A methionine lay at the heart of this site, on a helical face of the hypoxia-inducible factor 1-alpha-like protein from Salmoninae. The binder was a 93-residue minibinder. All structures and changes in binding described here were predicted computationally, and none was confirmed by measurement.

Target sequence: MTPERERRRIMSCEAARARRRAESQVLIDMSQLLPLPSSLRPQLDKPSIIRLTISYLRIHTLLSGFADRQTWERRDEEGERDTWE

Starting design: SSKEMKKRLEEALRQLEALEASGGGGIPPELLRLMILMARLFILMEEEEEEEEEEEEEEDEEEYEEALANAPALQRTFISAVRRILRRAARNQ

A model of the two together, with the target as the first chain:
């Protein structure tokens, strides 16, 4: 292993640590914005925070769409057969 | 690929930041901030994945976690949510 390769490896490791710290800070900020009990926040890991955030976004957009959509219609994408007997 | 997903995430972030700067278009401020943070998180995750590809050439230890195995699906779901929010914001104007 050459000295230049070792320097590059060290610099790459420092960049990775900085990225992980940035990720941790973003996750903390996200967890504080979620409507969660404060006792639950310390138990959340990264995948859980991501999933909860996406679920929250879907619920919020769904509720808005539900309130705006008086007539539920999937916009008959191909007007298929609809009655069967 | 991960490069295409990163570009989509960066575009989403740009659009969300522009919406925030223009007053949010009726979107709750906390929701908009949360979307911005999520976009930033996913971009950071993509940059980490790019670094792992380089380290794989150098044989570093930290392999992909199962926690990242579902990231592409979550990212697609998030992009869909962003598009719905942006469309709703345009309608509120």
């Amino acid at each position: 292993m050459t000295p230049e390769r070792e320097r590059r490896r060290i610099m790459s490791c420092e960049a990775a640590r900085a990225r992980r710290r940035a990720e941790s800070q973003v996750l903390i900020d996200m967890s504080q914005l979620l409507p969660l009990p404060s006792s639950l926040r310390p138990q959340l890991d990264k995948p859980s925070i991501i999933r909860l955030t996406i679920s929250y976004l879907r619920i919020h957009t769904l509720l808005s769409g539900f309130a705006d959509r008086q007539t539920w219609e999937r916009r008959d994408e191909e007007g298929e057969r609809d009655t069967w007997e | 690929s991960s490069k295409e997903m990163k570009k989509r995430l960066e575009e989403a972030l740009r659009q969300l930041e522009a919406l925030e700067a223009s007053g949010g278009g009726g979107i709750p401020p906390e929701l908009l901030r949360l979307m911005i943070l999520m976009a930033r998180l996913f971009i950071l995750m993509e940059e980490e994945e790019e670094e792992e590809e380089e380290e794989e050439e150098e044989e570093d230890e930290e392999e992909y976690e199962e926690a990242l195995a579902n990231a592409p699906a979550l990212q697609r779901t998030f992009i869909s949510a962003v598009r719905r929010i942006l469309r709703r914001a345009a309608r509120n104007q």

That methionine, the target's Met30, belonged to a hydrophobic surface with Val26, Ile50, Ile54, Tyr56 and Leu57, flanked at one end by Arg19 and Arg20. The binder laid its second helix along this surface, and its third helix reached the target's Ile54, Leu57 and Thr61. Mutations are numbered along the binder, and each mutant was compared with the working design, the best up to that point.

L31K, applied to the starting design, yielded a looser predicted binder. The binder's Leu31 had rested against the target's Tyr56, Leu57 and His60, and with lysine no reliable pose emerged. A charged amine was probably a poor partner for this largely nonpolar patch.

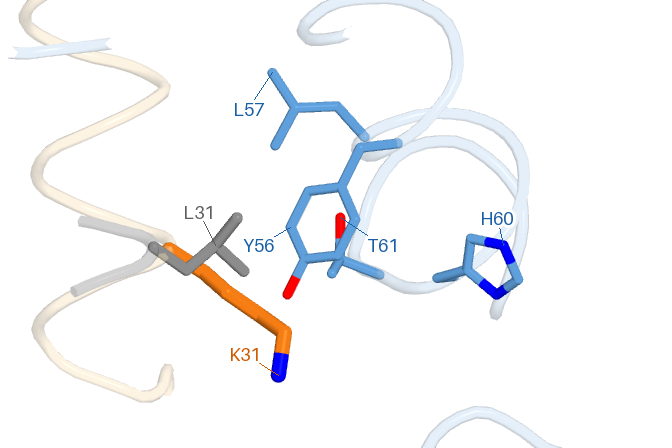
L31K beside the target's Tyr56, Leu57, His60 and Thr61, with the old side chain gray, the new one orange and target residues blue. Only one of the repeated predictions is pictured each time, with dashes for its possible hydrogen bonds; the text counts only contacts that most of the models share.

With L31V, L34F and E47D in place together, the binder was predicted to fall far below the working design. Besides the contacts of Leu31, this mutant put at stake those of the binder's Leu34 with the target's Met30, Leu33, Thr53 and Tyr56, while Glu47 had only grazed the target's Arg19. The complex could not be modelled with confidence, and no single mutation could be blamed.

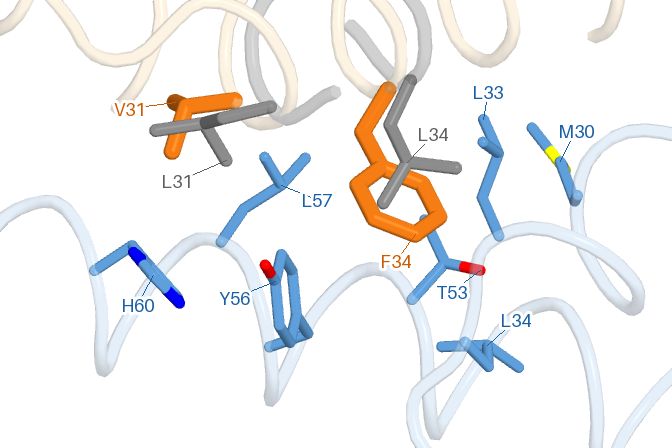
L34F and L31V among the target's Met30, Leu33, Thr53, Tyr56, Leu57 and His60.

The computed interaction between the target and the L34W mutant suffered badly. Tryptophan kept the position hydrophobic, yet gave no dependable pose. The space that leucine filled between the target's Met30, Leu33, Thr53 and Tyr56 was probably too confined for an indole ring.

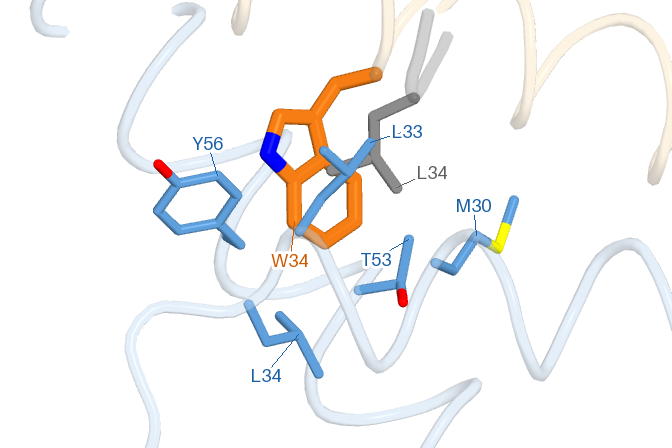
L34W with the target's Met30, Leu33, Leu34, Thr53 and Tyr56.

For the L44Q mutant, predicted binding was much weaker than that of the working design. The binder's Leu44 had lain against the target's Ala22 and Glu23, and the mutant's placement was uncertain. Despite the nearby charge, this spot seemed to call for a nonpolar group, perhaps to cover the alanine and the glutamate's carbon stem.

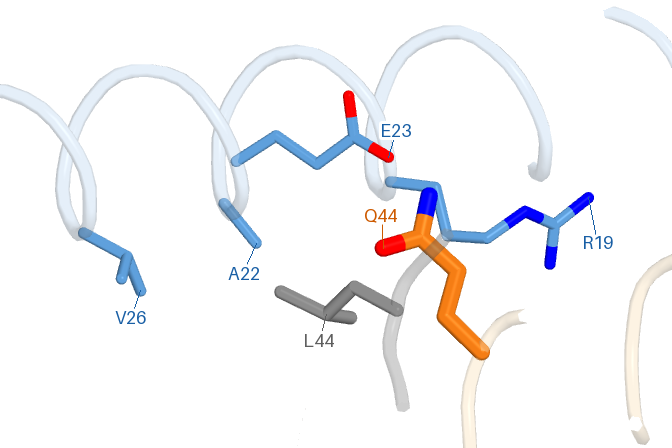
L44Q, laid onto the earlier design's pose, near the target's Arg19, Ala22, Glu23 and Val26.

M38Q yielded a looser binder in the model. The binder's Met38 had nestled among the target's Met30, Ile50, Thr53 and Ile54, whereas glutamine left the pose unresolved. The two side chains have similar reach, so the likely cost was burying a polar amide among mostly hydrophobic neighbours.

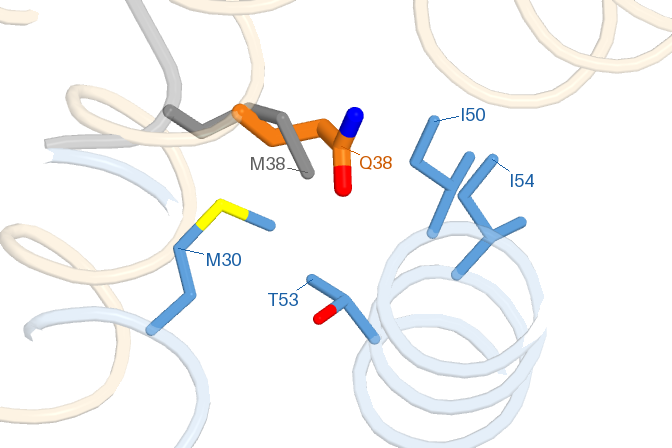
M38Q among the target's Met30, Ile50, Thr53 and Ile54.

Carrying R84A, the binder was expected to roughly match the working design. Its Arg84 had only brushed the target's Thr61 and Leu62, and alanine still skimmed Thr61, so the long side chain apparently contributed little. Elsewhere, the binder's Glu51 lost its hydrogen bond to the target's Ser12 and its packing against Arg19. The starting design remained the working design.

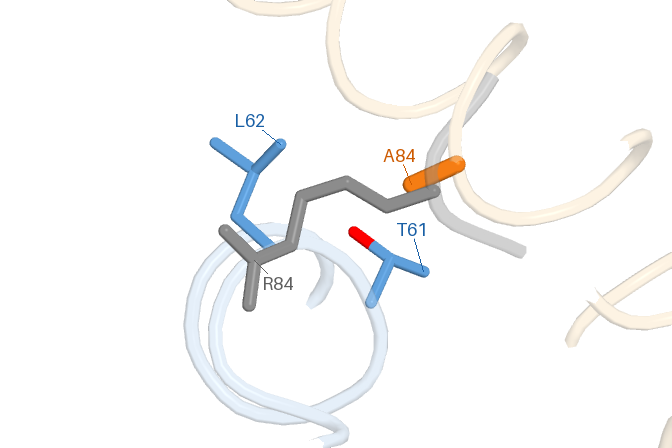
R84A near the target's Thr61 and Leu62.

The predicted interaction benefited from L31I. Isoleucine met the same target residues as leucine, Tyr56, Leu57 and His60, while the binder's Glu48 lost its salt bridge to the target's Arg20. The contacts did not explain the gain, though different branching may have fitted the patch more snugly. This mutant became the working design.

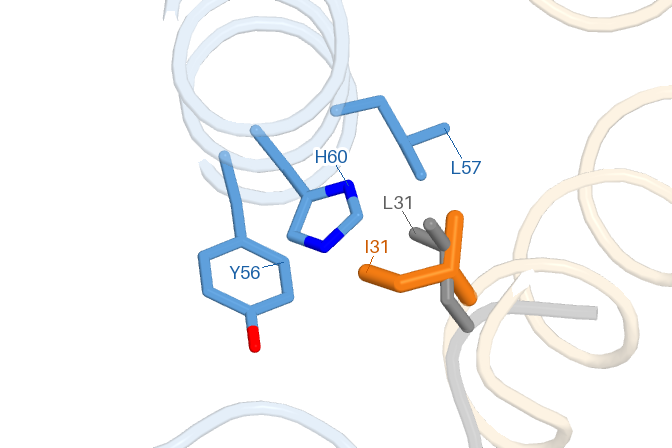
L31I against the target's Tyr56, Leu57 and His60.

Binding of the L37E mutant was computed to be far weaker than that of the working design. The binder's Leu37 had covered the target's Val26, Asp29 and Met30, and glutamate produced no trustworthy pose. It probably both removed hydrophobic cover and brought a negative charge close to Asp29.

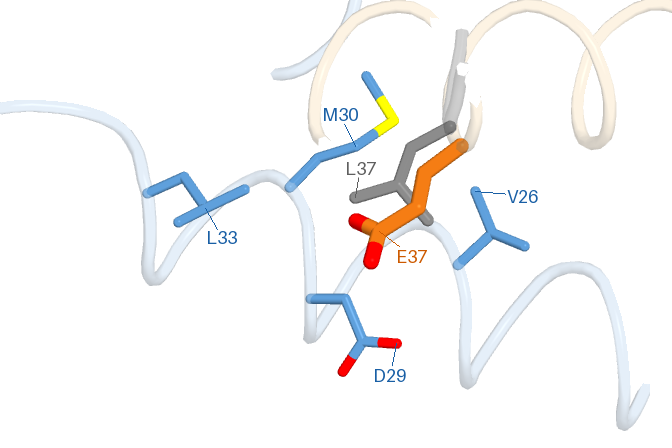
L37E, laid onto the earlier design's pose, near the target's Val26, Asp29, Met30 and Leu33.

F78W gave a looser predicted binder. Phe78, on the binder's third helix, had leaned on the target's Leu57, but tryptophan hardly reached it, suggesting that the larger ring could not sit the same way. New contacts from the binder's Tyr64 and Ala67 to the target's Lys46 and Pro47, respectively, did not compensate.

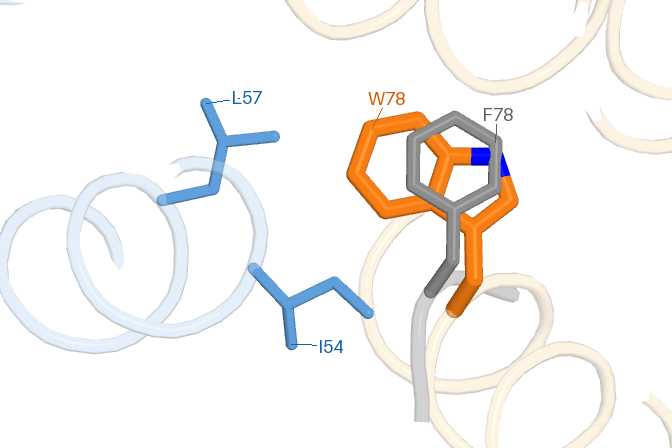
F78W beside the target's Ile54 and Leu57.

With E51Q, the modelled binder appeared to match the working design. Glutamine still lay against the target's Arg19 but gave up the salt bridge. Meanwhile the binder's Glu66 paired with the target's Arg51, its Ala67 met the target's Pro47, and its Arg88 hydrogen-bonded to the target's Ser64. Either the lost bridge was worth little or these gains offset it. The mutation was not kept.

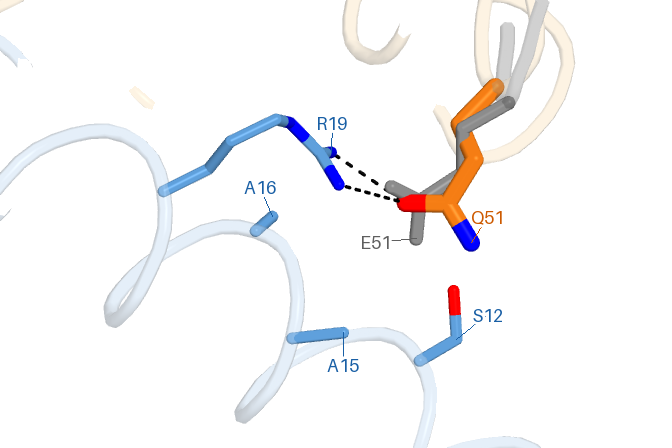
E51Q near the target's Ser12, Ala15, Ala16 and Arg19.

The interaction between the target and the A81I mutant was predicted to benefit. The binder's Ala81 had made no lasting contact, whereas isoleucine reached the target's Leu57 and Arg58. It probably filled a gap beneath the third helix and extended the hydrophobic interface. A81I joined L31I in the working design.

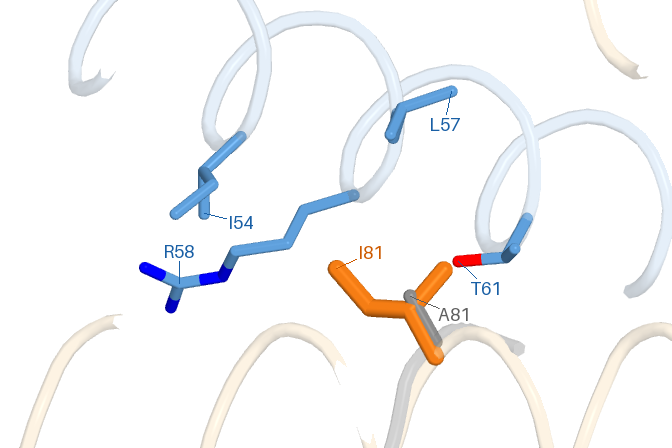
A81I with the target's Ile54, Leu57, Arg58 and Thr61.

The E66F mutant's expected binding was on par with that of the working design. Neither glutamate nor phenylalanine at this binder loop position held a persistent contact with the target, so the ring seemingly had nothing to bury itself against. It was not carried forward.

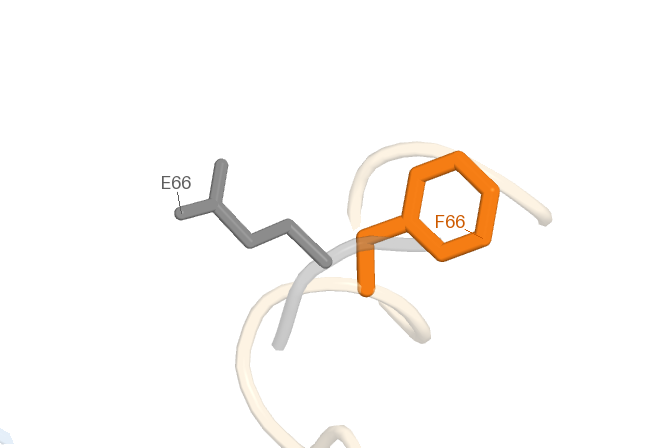
E66F, with no target residue close enough to be drawn.

R8L, applied to the working design, loosened predicted binding. Arg8, on the binder's first helix, had lain against Trp84 near the end of the target chain, and leucine made no stable contact. Arginine's length, or the attraction of its cation to an aromatic ring, may have mattered.

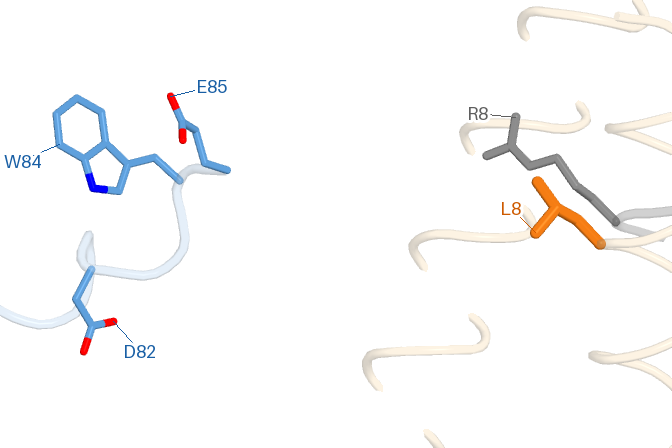
R8L near the target's Asp82, Trp84 and Glu85.

With M35R in place, the binder was predicted to underperform the working design by a wide margin. Arginine kept methionine's contact with the target's Leu57 and added a hydrogen bond to Thr61, but the pose shifted. The binder's Met38 and Phe42 came off the target's Ile50, and its Thr77 left Ile54. The binder gained contacts too, from Leu34 to the target's Leu57, Glu51 to Ser12 and Glu65 to Arg5, but these apparently could not replace the lost central packing.

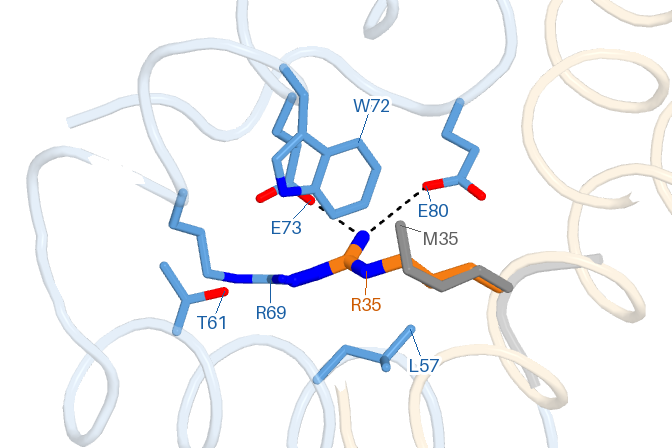
M35R with the target's Leu57, Thr61, Arg69, Trp72, Glu73 and Glu80.

The computed interaction was essentially unaffected by E48A. The binder's Glu48 could bridge to the target's Arg20 but also sat near the like-charged Glu23, while alanine simply touched Arg19. An attraction and a repulsion may have been removed together. The working design kept its glutamate.

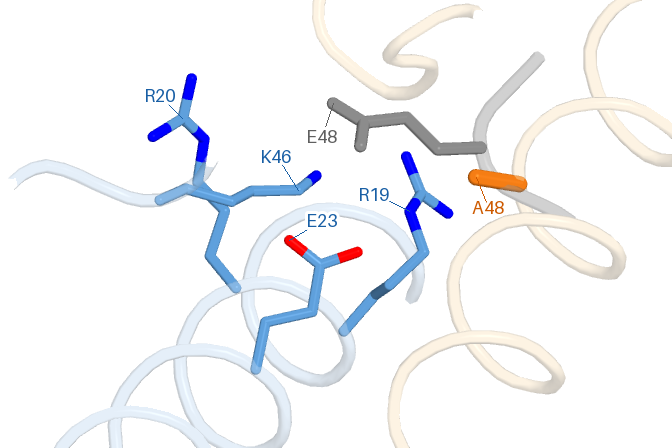
E48A near the target's Arg19, Arg20, Glu23 and Lys46.

For the L34D mutant, modelled binding was far weaker than that of the working design. The binder's Leu34 had been seated against the target's Met30, Leu33 and Tyr56, and aspartate yielded no credible pose. Burying a carboxylate there was probably costly. Taken with the tryptophan result, this suggested a pocket selective for both size and hydrophobicity.

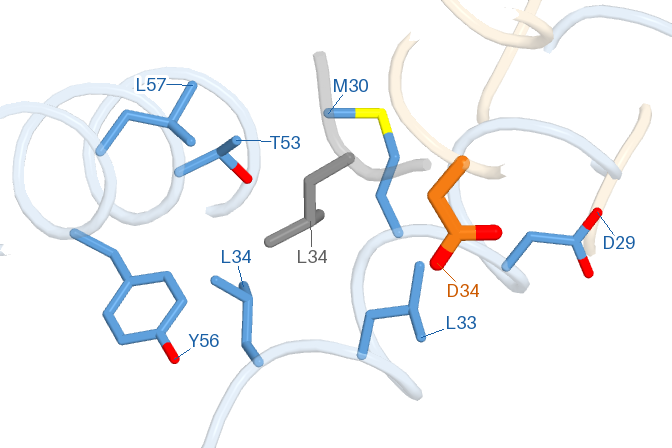
L34D, laid onto the earlier design's pose, among the target's Asp29, Met30, Leu33, Thr53 and Tyr56.

E56G, R84A and I85N, applied together, yielded a tighter predicted binder. The binder's loop position 56 stayed clear of the target, Ala84 came into faint contact with the target's Thr61, and Asn85 hydrogen-bonded to that threonine where isoleucine had packed against it. Elsewhere, the binder's Phe42 took up the target's Ile54 as Thr77 released it, and its Glu55 bonded to the target's Ser12. An amide suits a hydroxyl partner, and R84A alone had been neutral earlier, but the gain could not be assigned to any one mutation. All three were kept.

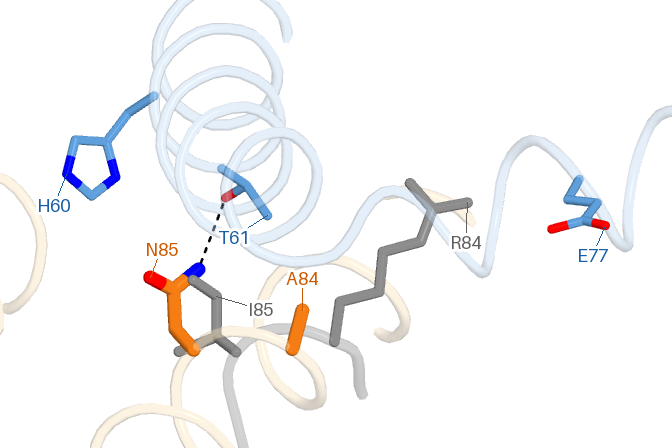
I85N and R84A near the target's His60, Thr61 and Glu77.

This mutant, carrying L31I, E56G, A81I, R84A and I85N, was the best overall. It was predicted to bind far better than the starting design, with a confidently modelled interface.

Final design: SSKEMKKRLEEALRQLEALEASGGGGIPPEILRLMILMARLFILMEEEEEEEEEEGEEEDEEEYEEALANAPALQRTFISIVRANLRRAARNQ

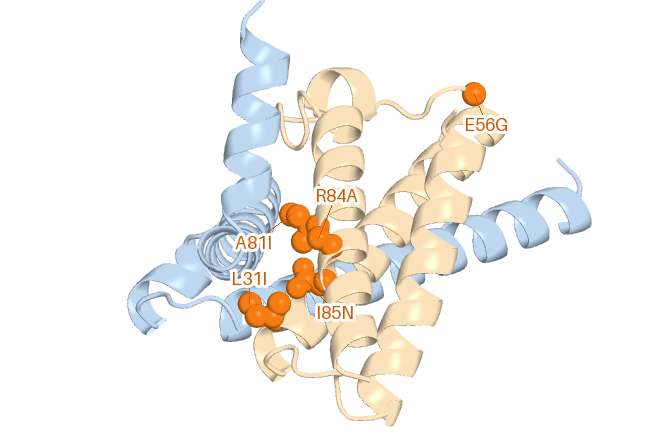
The final complex, with the target pale blue, the binder pale orange and side chains that differ from the start as orange spheres.

The predictions favored an unbroken hydrophobic stripe on the binder's second helix: isoleucine at 31 against the target's Tyr56, Leu57 and His60, leucines at 34 and 37 and methionine at 38 around Met30, methionine at 35 on Leu57, and leucine at 44 over Ala22. The binder's Leu41 also packed centrally but was never varied. On the third helix they favored phenylalanine at 78 and isoleucine at 81, both on the target's Leu57, and on the first helix arginine over leucine at 8.

Polar residues were accommodated at the margins, as with the binder's Asn85 beside the target's Thr61, although the acidic charges at binder positions 48 and 51 were individually dispensable. The predictions disfavored charges or amides within the stripe, tryptophan at 34 or 78, and a new hydrogen bond gained at the expense of packing on the target's Ile50 and Ile54.